# A helical minibinder against CheW

The target is CheW from Oscillospiraceae, a member of the family of adaptor proteins that couple bacterial chemoreceptors to the kinase CheA. The site combines a largely nonpolar surface of strands and loops with an adjoining helical region, bordered by polar and charged side chains. The binder, 65 residues long, lays two helices across it.

Target sequence: MGKVNNLKKKSRNKDAAAKVVNTEKYLTFHIDNQLYTVPTSEVVEIIRMQPITYMPNLPPYVKGVINLRGKIVPLIDMRLKFGKEEQEYGARTSVIIVEYGEFTVGLIVDSVKDVRDVSEDQISSAPKYKKDIGDNYIKGIVSLKKESAMLMDIAKVLVHKKKAEKQKAADDADDPQRVPKTAVQ

Starting binder: NESEEEIIKEALLSSYIAANRAMQKVYEEAEKNGKDFEKILEAMEKFLLRPLIAYFQFLDELEQQ

A model of the two together, with the target as the first chain:
Amino acid sequence: MGKVNNLKKKSRNKDAAAKVVNTEKYLTFHIDNQLYTVPTSEVVEIIRMQPITYMPNLPPYVKGVINLRGKIVPLIDMRLKFGKEEQEYGARTSVIIVEYGEFTVGLIVDSVKDVRDVSEDQISSAPKYKKDIGDNYIKGIVSLKKESAMLMDIAKVLVHKKKAEKQKAADDADDPQRVPKTAVQ
Amino acid sequence: NESEEEIIKEALLSSYIAANRAMQKVYEEAEKNGKDFEKILEAMEKFLLRPLIAYFQFLDELEQQ
Repeated sequence: MGKVNNLKKKSRNKDAAAKVVNTEKYLTFHIDNQLYTVPTSEVVEIIRMQPITYMPNLPPYVKGVINLRGKIVPLIDMRLKFGKEEQEYGARTSVIIVEYGEFTVGLIVDSVKDVRDVSEDQISSAPKYKKDIGDNYIKGIVSLKKESAMLMDIAKVLVHKKKAEKQKAADDADDPQRVPKTAVQ
Repeated sequence: NESEEEIIKEALLSSYIAANRAMQKVYEEAEKNGKDFEKILEAMEKFLLRPLIAYFQFLDELEQQ
């Protein structure tokens, strides 16, 4: 969110294309040797791995909860969420605390790398063909000079937003029976 | 039926959030009065865990469809 208006920018209409270039800060991190990123505006804080209160009957990628200053925060193992192999947590393992509305969750990642300034012209759309499960949770690709990062969609990770185009058409079918489109194949 | 799924998802998430808010208040009162929060947390764990488990089980089922 680095839209610091320069007090002396009275002549901002010169080179209009350059004048619309605003940067925001993005946090970069690794999951299974792949680089991901989110705007820092979506990040509450970054903490070290803490002892987890494990709970039964959760999906495997929800490792349990921690007590963060009196708030019970579930931790999602992003390797497992993305269908990757489980890995023991190590010294670089970090927890990125994010919020979606009042819902607070910790994302367990392999490591946090750095914070970069990113402008809109560095962001392109997500690939149409999804190669692995993690691609379901990205909303774009961010070009960072010598590398690219996958822009994570926090809402899809936390709240399961469906693809609107197909799901809306199916909803108009007035089908009271359950799940005819089970992804059984 | 997508509207039904959304209603159920919102209800489960709201229940979890409400339980978490209640626990936050208990934690704050325990610290203010010097009481043992961990015993209070242990006693309330079952109430907080059920909404959380239900939410994530439901979310996981939606993602597998």

All structures and effects described here come from computation, and none was measured in an experiment. Each round applies one or more swaps to the reference, the best design so far, which stays in place unless a variant outperforms it.

## The C-terminal end and the E102 loop

Round 1 combines Q64->L and Q65->Y at the binder's C-terminus. Q64 has no lasting contact with CheW, and Q65 only grazes target K162. The variant is expected to be a weaker binder. It yields no reliable binding arrangement, so neither swap can be singled out.

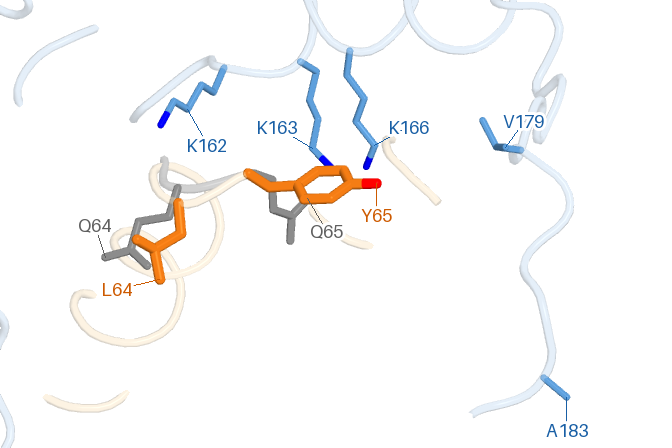
Q64->L and Q65->Y near target K162, K163 and K166, with old side chains in gray, new ones in orange and target residues in blue. Here and below, any dashes link polar atoms that lie close in one sampled model; only those that persist from model to model count as bonds in the text.

Round 2 makes I17->H in the first helix, where isoleucine rests against target E102. This is predicted to diminish binding sharply. No dependable complex emerges; a polar imidazole may be a poor substitute for a branched hydrocarbon lying along the glutamate's carbon stem.

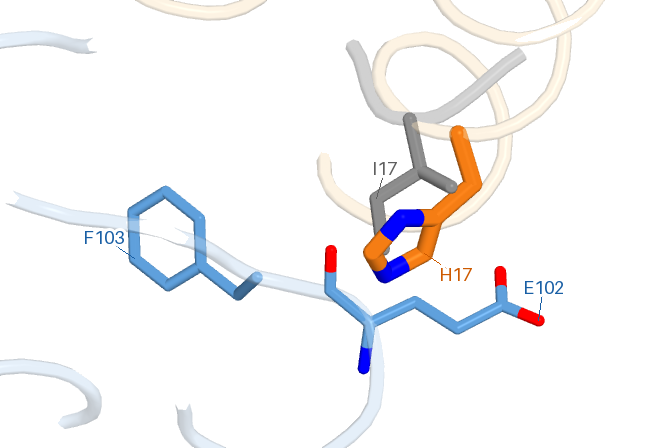
I17->H beside target E102 and F103, with the variant overlaid on the reference pose.

Round 3 tries E61->M in the second helix, at a position with no persistent target contact. The swap is predicted to be advantageous, and M61 enters the reference. Methionine makes no regular contact either, so the interface offers no explanation. Removing a charge from an acidic stretch of helix could help indirectly.

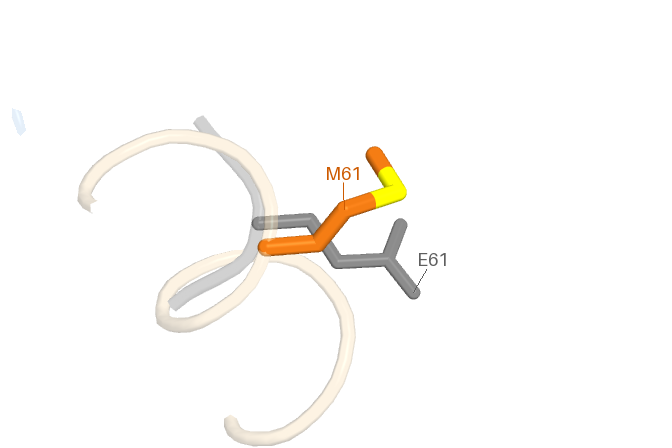
E61->M, with no target residue near enough to be drawn.

## The second helix, from the M55 loop to K81

In round 4, L52->W replaces a leucine that sits against target M55 and P74. The prediction is a much weaker binder, with no well-defined placement on CheW. The indole is probably too bulky for the space that leucine fills.

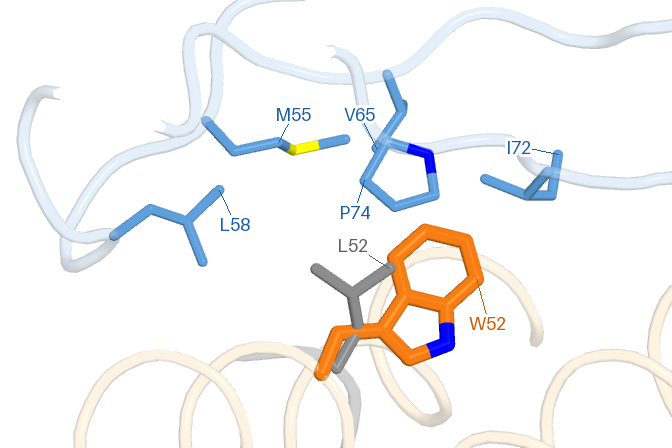
L52->W among target M55, L58, V65, I72 and P74.

Round 5 reverses a charge with D60->K. The aspartate touches target P59 and hydrogen-bonds to target Y61. The change is predicted to be damaging. Lysine still meets P59, but the bond to Y61 disappears, as does the contact between binder F56 and target F103. A short carboxylate can accept a hydrogen bond from tyrosine, which lysine's ammonium group cannot, and this plausibly accounts for the loss.

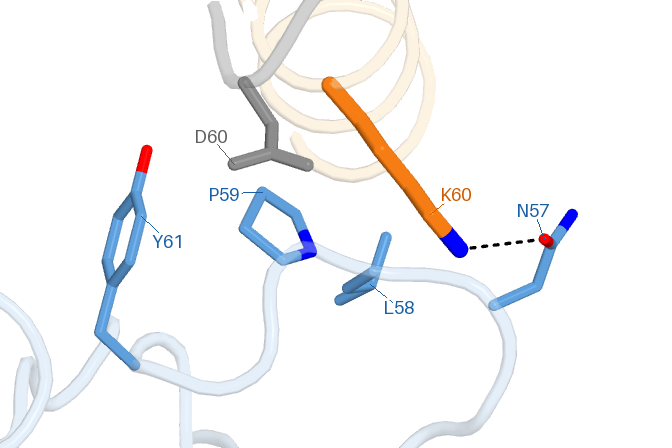
D60->K next to target N57, L58, P59 and Y61.

Round 6 introduces L49->M, where leucine leans on target M55. Binding is predicted to diminish. Methionine keeps the same partner, leaving the cause unclear, though a branched, less flexible side chain may fit this nonpolar patch more snugly.

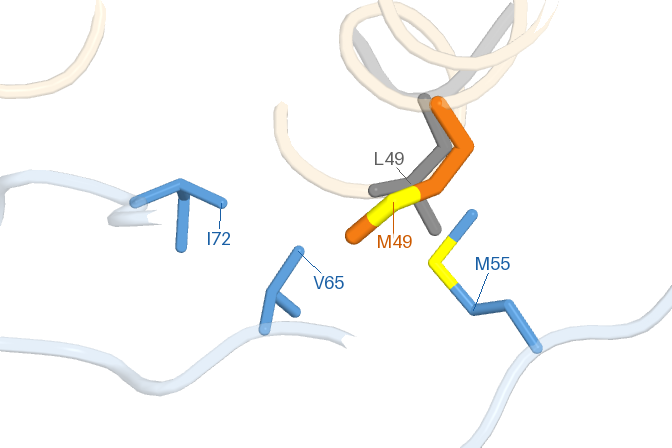
L49->M facing target M55, V65 and I72.

Round 7 tests E63->L. This glutamate forms a salt bridge with target K81, hydrogen-bonds to target Y61 and Y137, and lies against target H160. The swap is predicted to be highly damaging, and the complex can no longer be modelled with confidence. Leucine can supply neither the charge nor the hydrogen bonds, which suggests that this polar cluster needs a polar partner.

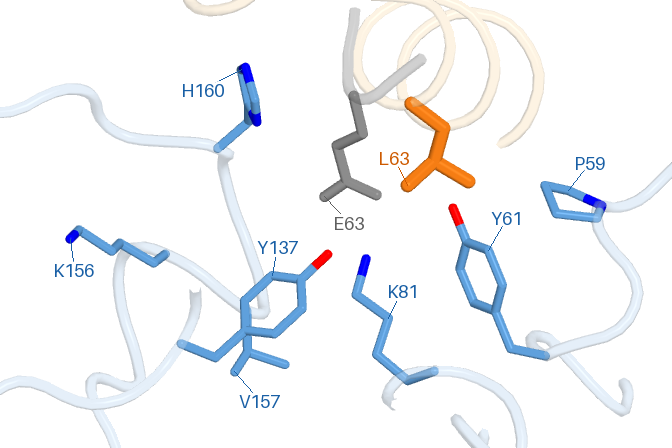
E63->L near target Y61, K81, Y137 and H160, with the variant overlaid on the reference pose.

## Around F103 and H160

Round 8 removes a hydroxyl with Y16->F. The binder's tyrosine contacts target F103 and hydrogen-bonds to the backbone of target I72. This variant is expected to be a far weaker binder. Phenylalanine cannot make that bond, which may matter in this sequence, but no trustworthy pose is available to confirm the reason.

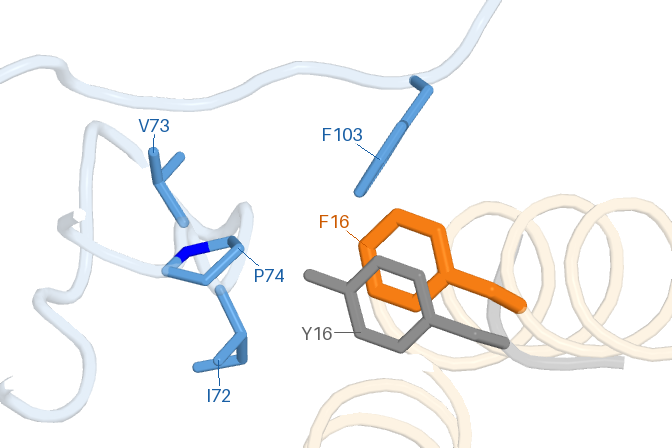
Y16->F beside target I72, P74 and F103, with the variant overlaid on the reference pose.

Round 9 pairs Y55->L with Q57->D. Binder Y55 lies against target F103 and bonds to the backbone of target L158, while binder Q57 bonds to the backbone of target N57. Together the swaps are predicted to diminish binding greatly, and the binder's position becomes uncertain. One removes an aromatic ring and its hydroxyl, and the other trades an amide for a shorter acid. Either could be responsible.

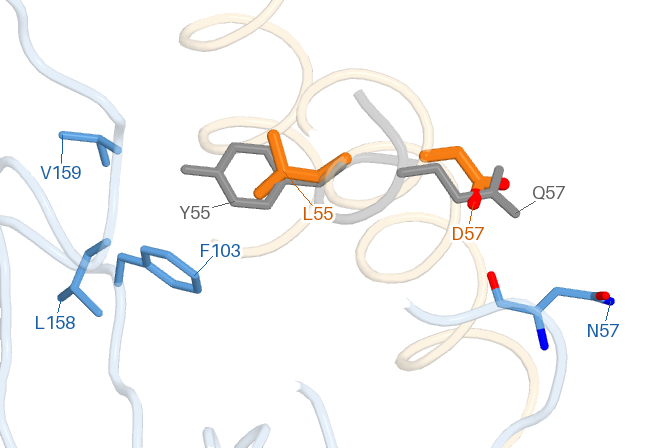
Y55->L and Q57->D near target N57, F103, L158 and V159, with the variant overlaid on the reference pose.

Round 10 brings K9->Q and E63->D. Binder K9 only brushes target V159 and H160, whereas E63 engages target Y61, K81, Y137 and H160. The pair is predicted to be tolerated, with essentially no change, and is not carried forward. Q9 touches H160 and bonds to its backbone, and binder L59 gains contact with target L158. D63 gives up the bonds to the tyrosines but keeps the K81 salt bridge and hydrogen-bonds to H160. Retaining the charge may be enough, although Q9 could be offsetting a cost.

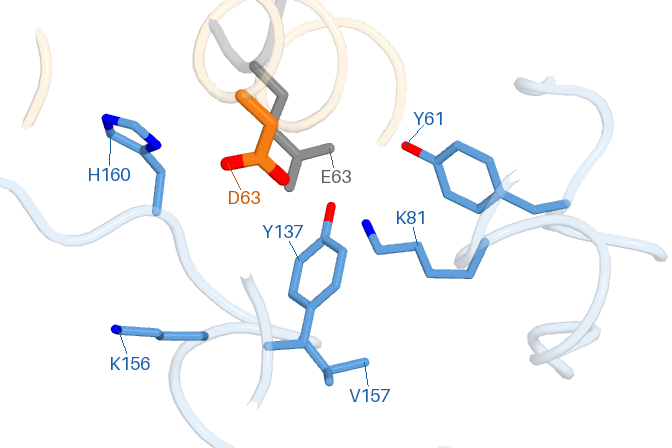
E63->D among target Y61, K81, Y137 and H160.

Round 11 puts a ring at the same position with E63->Y, replacing the glutamate that pairs with target K81. A weaker binder is expected. Tyrosine settles against target H160 and K161 without the salt bridge, while binder L59 loses H160 and binder D60 loses its bond to target Y61. Across leucine, aspartate and tyrosine, only the variant that keeps an acid holds level, pointing to negative charge as the useful feature.

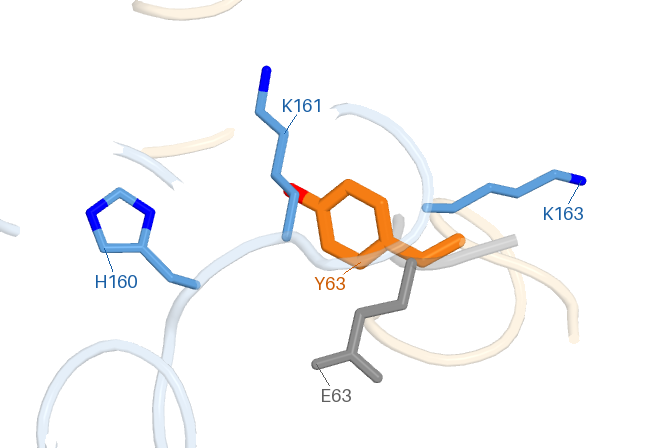
E63->Y near target H160, K161 and K163, with the reference binder overlaid on the new pose.

## Along G70 and I72

Round 12 combines Y16->F with Q24->E. In the reference, Y16 contacts target F103 and the backbone of target I72, and Q24 rests on target G70. The combination is predicted to boost binding, and both swaps join M61 in the reference. F16 now nestles against I72 and F103, and the backbone of E24 hydrogen-bonds to that of G70. Binder M23 also reaches I72, and binder F56 reaches target I76.

Since Y16->F alone is predicted to be highly damaging, its effect evidently depends on position 24. The helix may settle slightly differently, exchanging a hydroxyl bond for closer packing. Q24->E is not tested alone, so whether F16 itself contributes remains open.

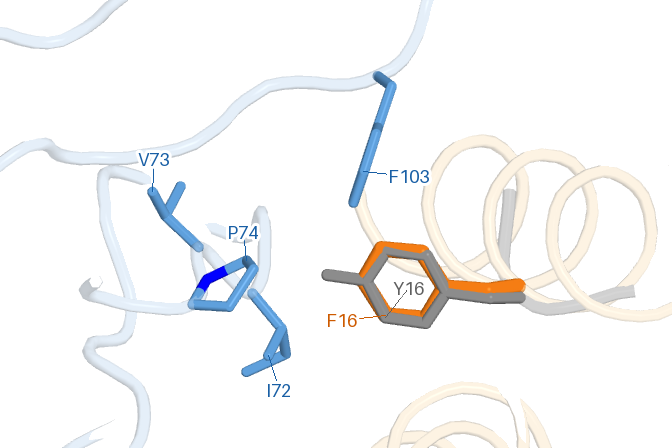
Y16->F beside target I72, V73, P74 and F103.

Round 13 makes K9->Y and E45->M. In the current reference, K9 bonds to the backbone of target V159, and E45 touches target I72. The result is expected to be a much weaker binder. Y9 contacts V159 without the hydrogen bond, and M45 stays on I72. Elsewhere, binder E24 gains target K71 but loses its backbone bond to G70, binder L48 leaves I72, and binder E63 gains a bond to Y137 while leaving H160. These scattered changes suggest a shift of the whole binder that cannot be assigned to one swap.

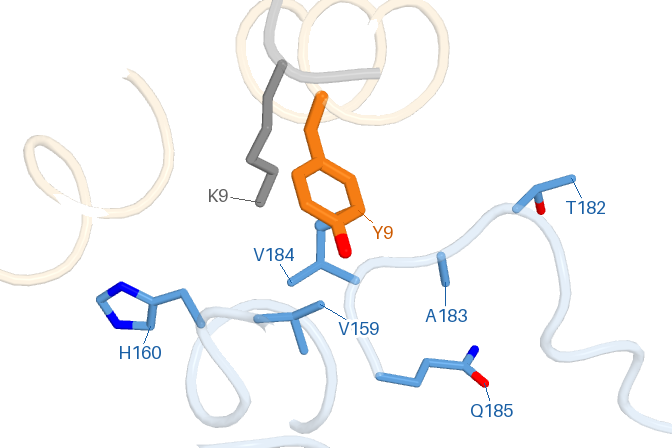
K9->Y near target V159, H160 and the tail residues T182 to Q185.

Round 14 enlarges a ring with Y27->W, where the binder's tyrosine covers target R69 and G70. This is predicted to be damaging. Tryptophan covers the same residues, but the backbone bond between binder E24 and G70 is lost. The larger ring perhaps holds the helix away from the loop.

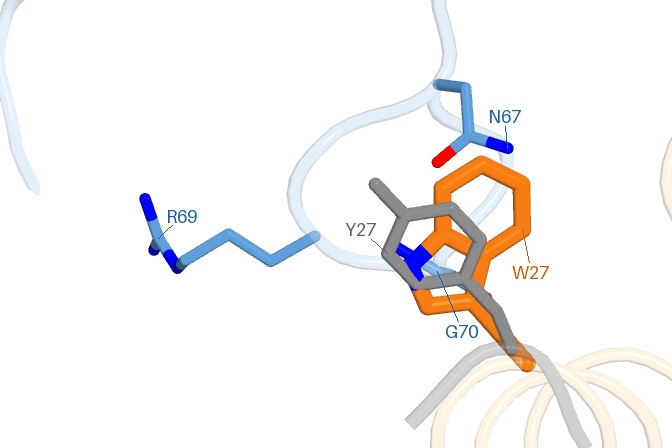
Y27->W by target N67, R69 and G70, with the reference binder overlaid on the new pose.

Round 15 lengthens an amide by one methylene with N20->Q. Binder N20 touches target K71 and I72 and bonds to the I72 backbone. Predicted binding diminishes steeply. Glutamine bonds to the backbone at I72 and T104, yet asparagine's close packing is gone. Binder F16 moves from I72 to P74, binder Y27 leaves R69 for N67 and I72, and the E24 bond to G70 breaks. The extra reach appears to displace the helix, costing more than the added hydrogen bond returns.

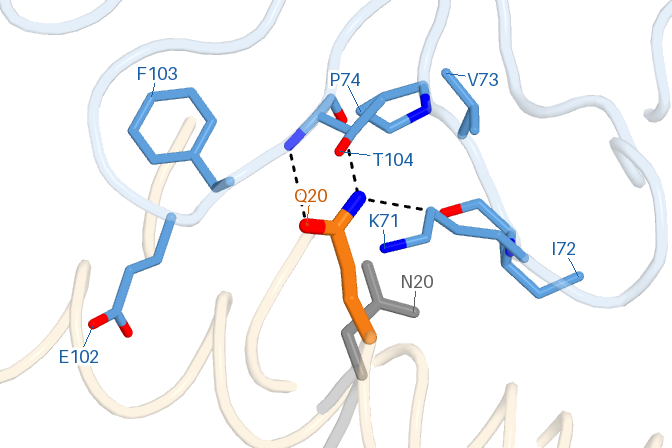
N20->Q among target K71, I72, F103 and T104.

Round 16 tries M23->Y, replacing a methionine that touches target I72. The variant is expected to be a far stronger binder and becomes the reference. Tyrosine spreads over target G70 and I72 and hydrogen-bonds to target N67, although binder F16 loses I72 and binder N20 loses K71. Glycine has no side chain, so it likely leaves room for a flat ring, whose hydroxyl then finds a polar partner just beyond.

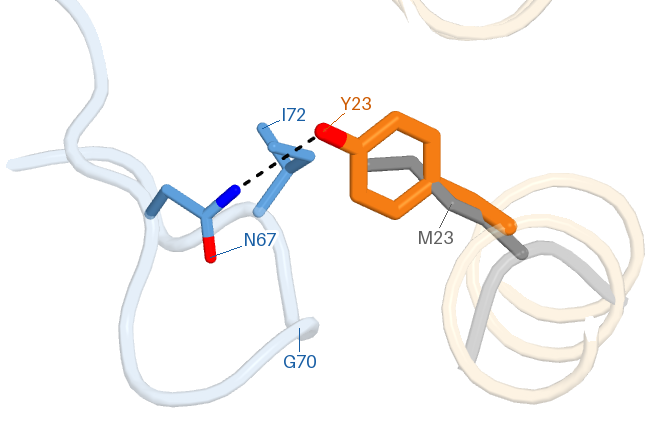
M23->Y beside target N67, G70 and I72.

## The nonpolar surfaces at F103 and M55

Round 17 makes L13->N, where leucine lies against target F103. The swap is predicted to be severely damaging. Asparagine remains in contact with F103, but binder F56 loses target L58 and binder E63 loses its bond to target Y61. A small polar amide probably covers the aromatic ring poorly and pays a price for shedding water.

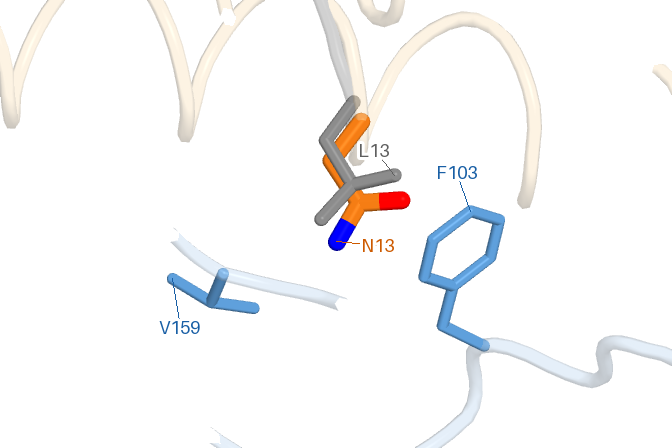
L13->N next to target F103 and V159.

Round 18 introduces L49->D at a leucine that now touches both target M55 and V65. The change is predicted to diminish binding. Aspartate keeps only M55, while binder L52 gains M55 and binder F16 gains target P74. A short, charged group seems ill suited to this nonpolar patch. Since methionine also falls short here, shape probably matters alongside hydrophobicity.

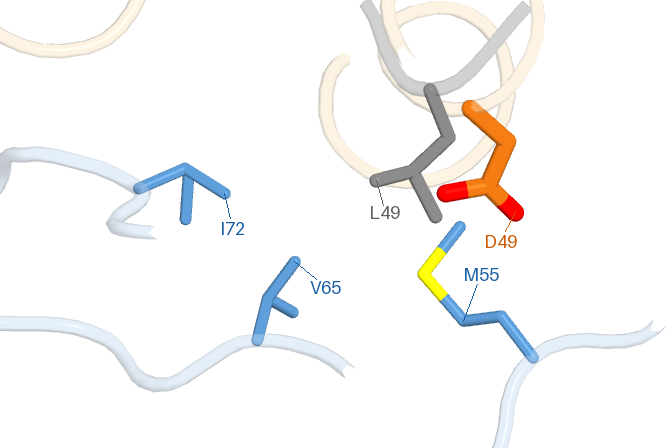
L49->D facing target M55, V65 and I72.

## What CheW wants from a binder

The best design is the round 16 variant, carrying Y16->F, M23->Y, Q24->E and E61->M. Its interface is modelled with confidence, and it is expected to be a much stronger binder than the starting design.

Final binder: NESEEEIIKEALLSSFIAANRAYEKVYEEAEKNGKDFEKILEAMEKFLLRPLIAYFQFLDMLEQQ

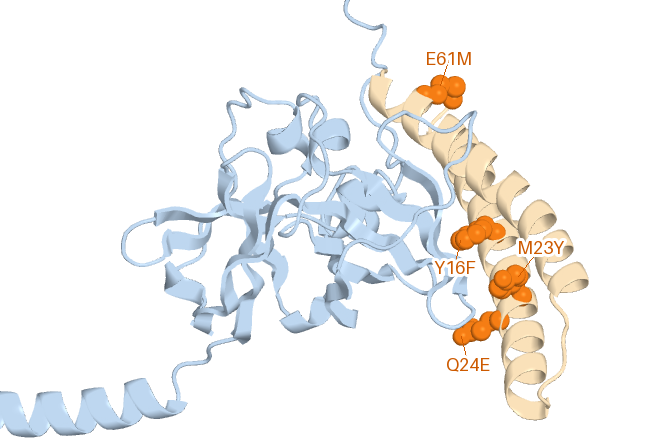
The final complex, with the target in pale blue, the binder in pale orange and side chains that differ from the start as orange spheres.

The predictions favor a closely fitted nonpolar center: binder L13 and I17 by target F103, L49 on target M55 and V65, and L52 on target P74. Binder F56 spans target L58, P59, V62, P74, I76 and F103, but is never varied. Binder Y55 and Q57 bond to the target backbone and are changed only together, so their separate importance is unknown.

Along the target's N67 to I72 stretch, the preferred binder residues are tyrosine at 23, the clearest predicted gain, a short asparagine at 20 and tyrosine at 27. F16 is supported only in company with E24. At the other end, the predictions favor acids: binder D60 for target Y61, and a carboxylate at binder position 63 for target K81. M61 is favored for reasons the contacts do not reveal.

They argue against polar replacements at binder positions 13, 17 and 49, extra bulk or length at 20, 27 and 52, and loss of the negative charge at 60 or 63. On this surface, an added contact is expected to help only when the rest of the binder can stay well seated.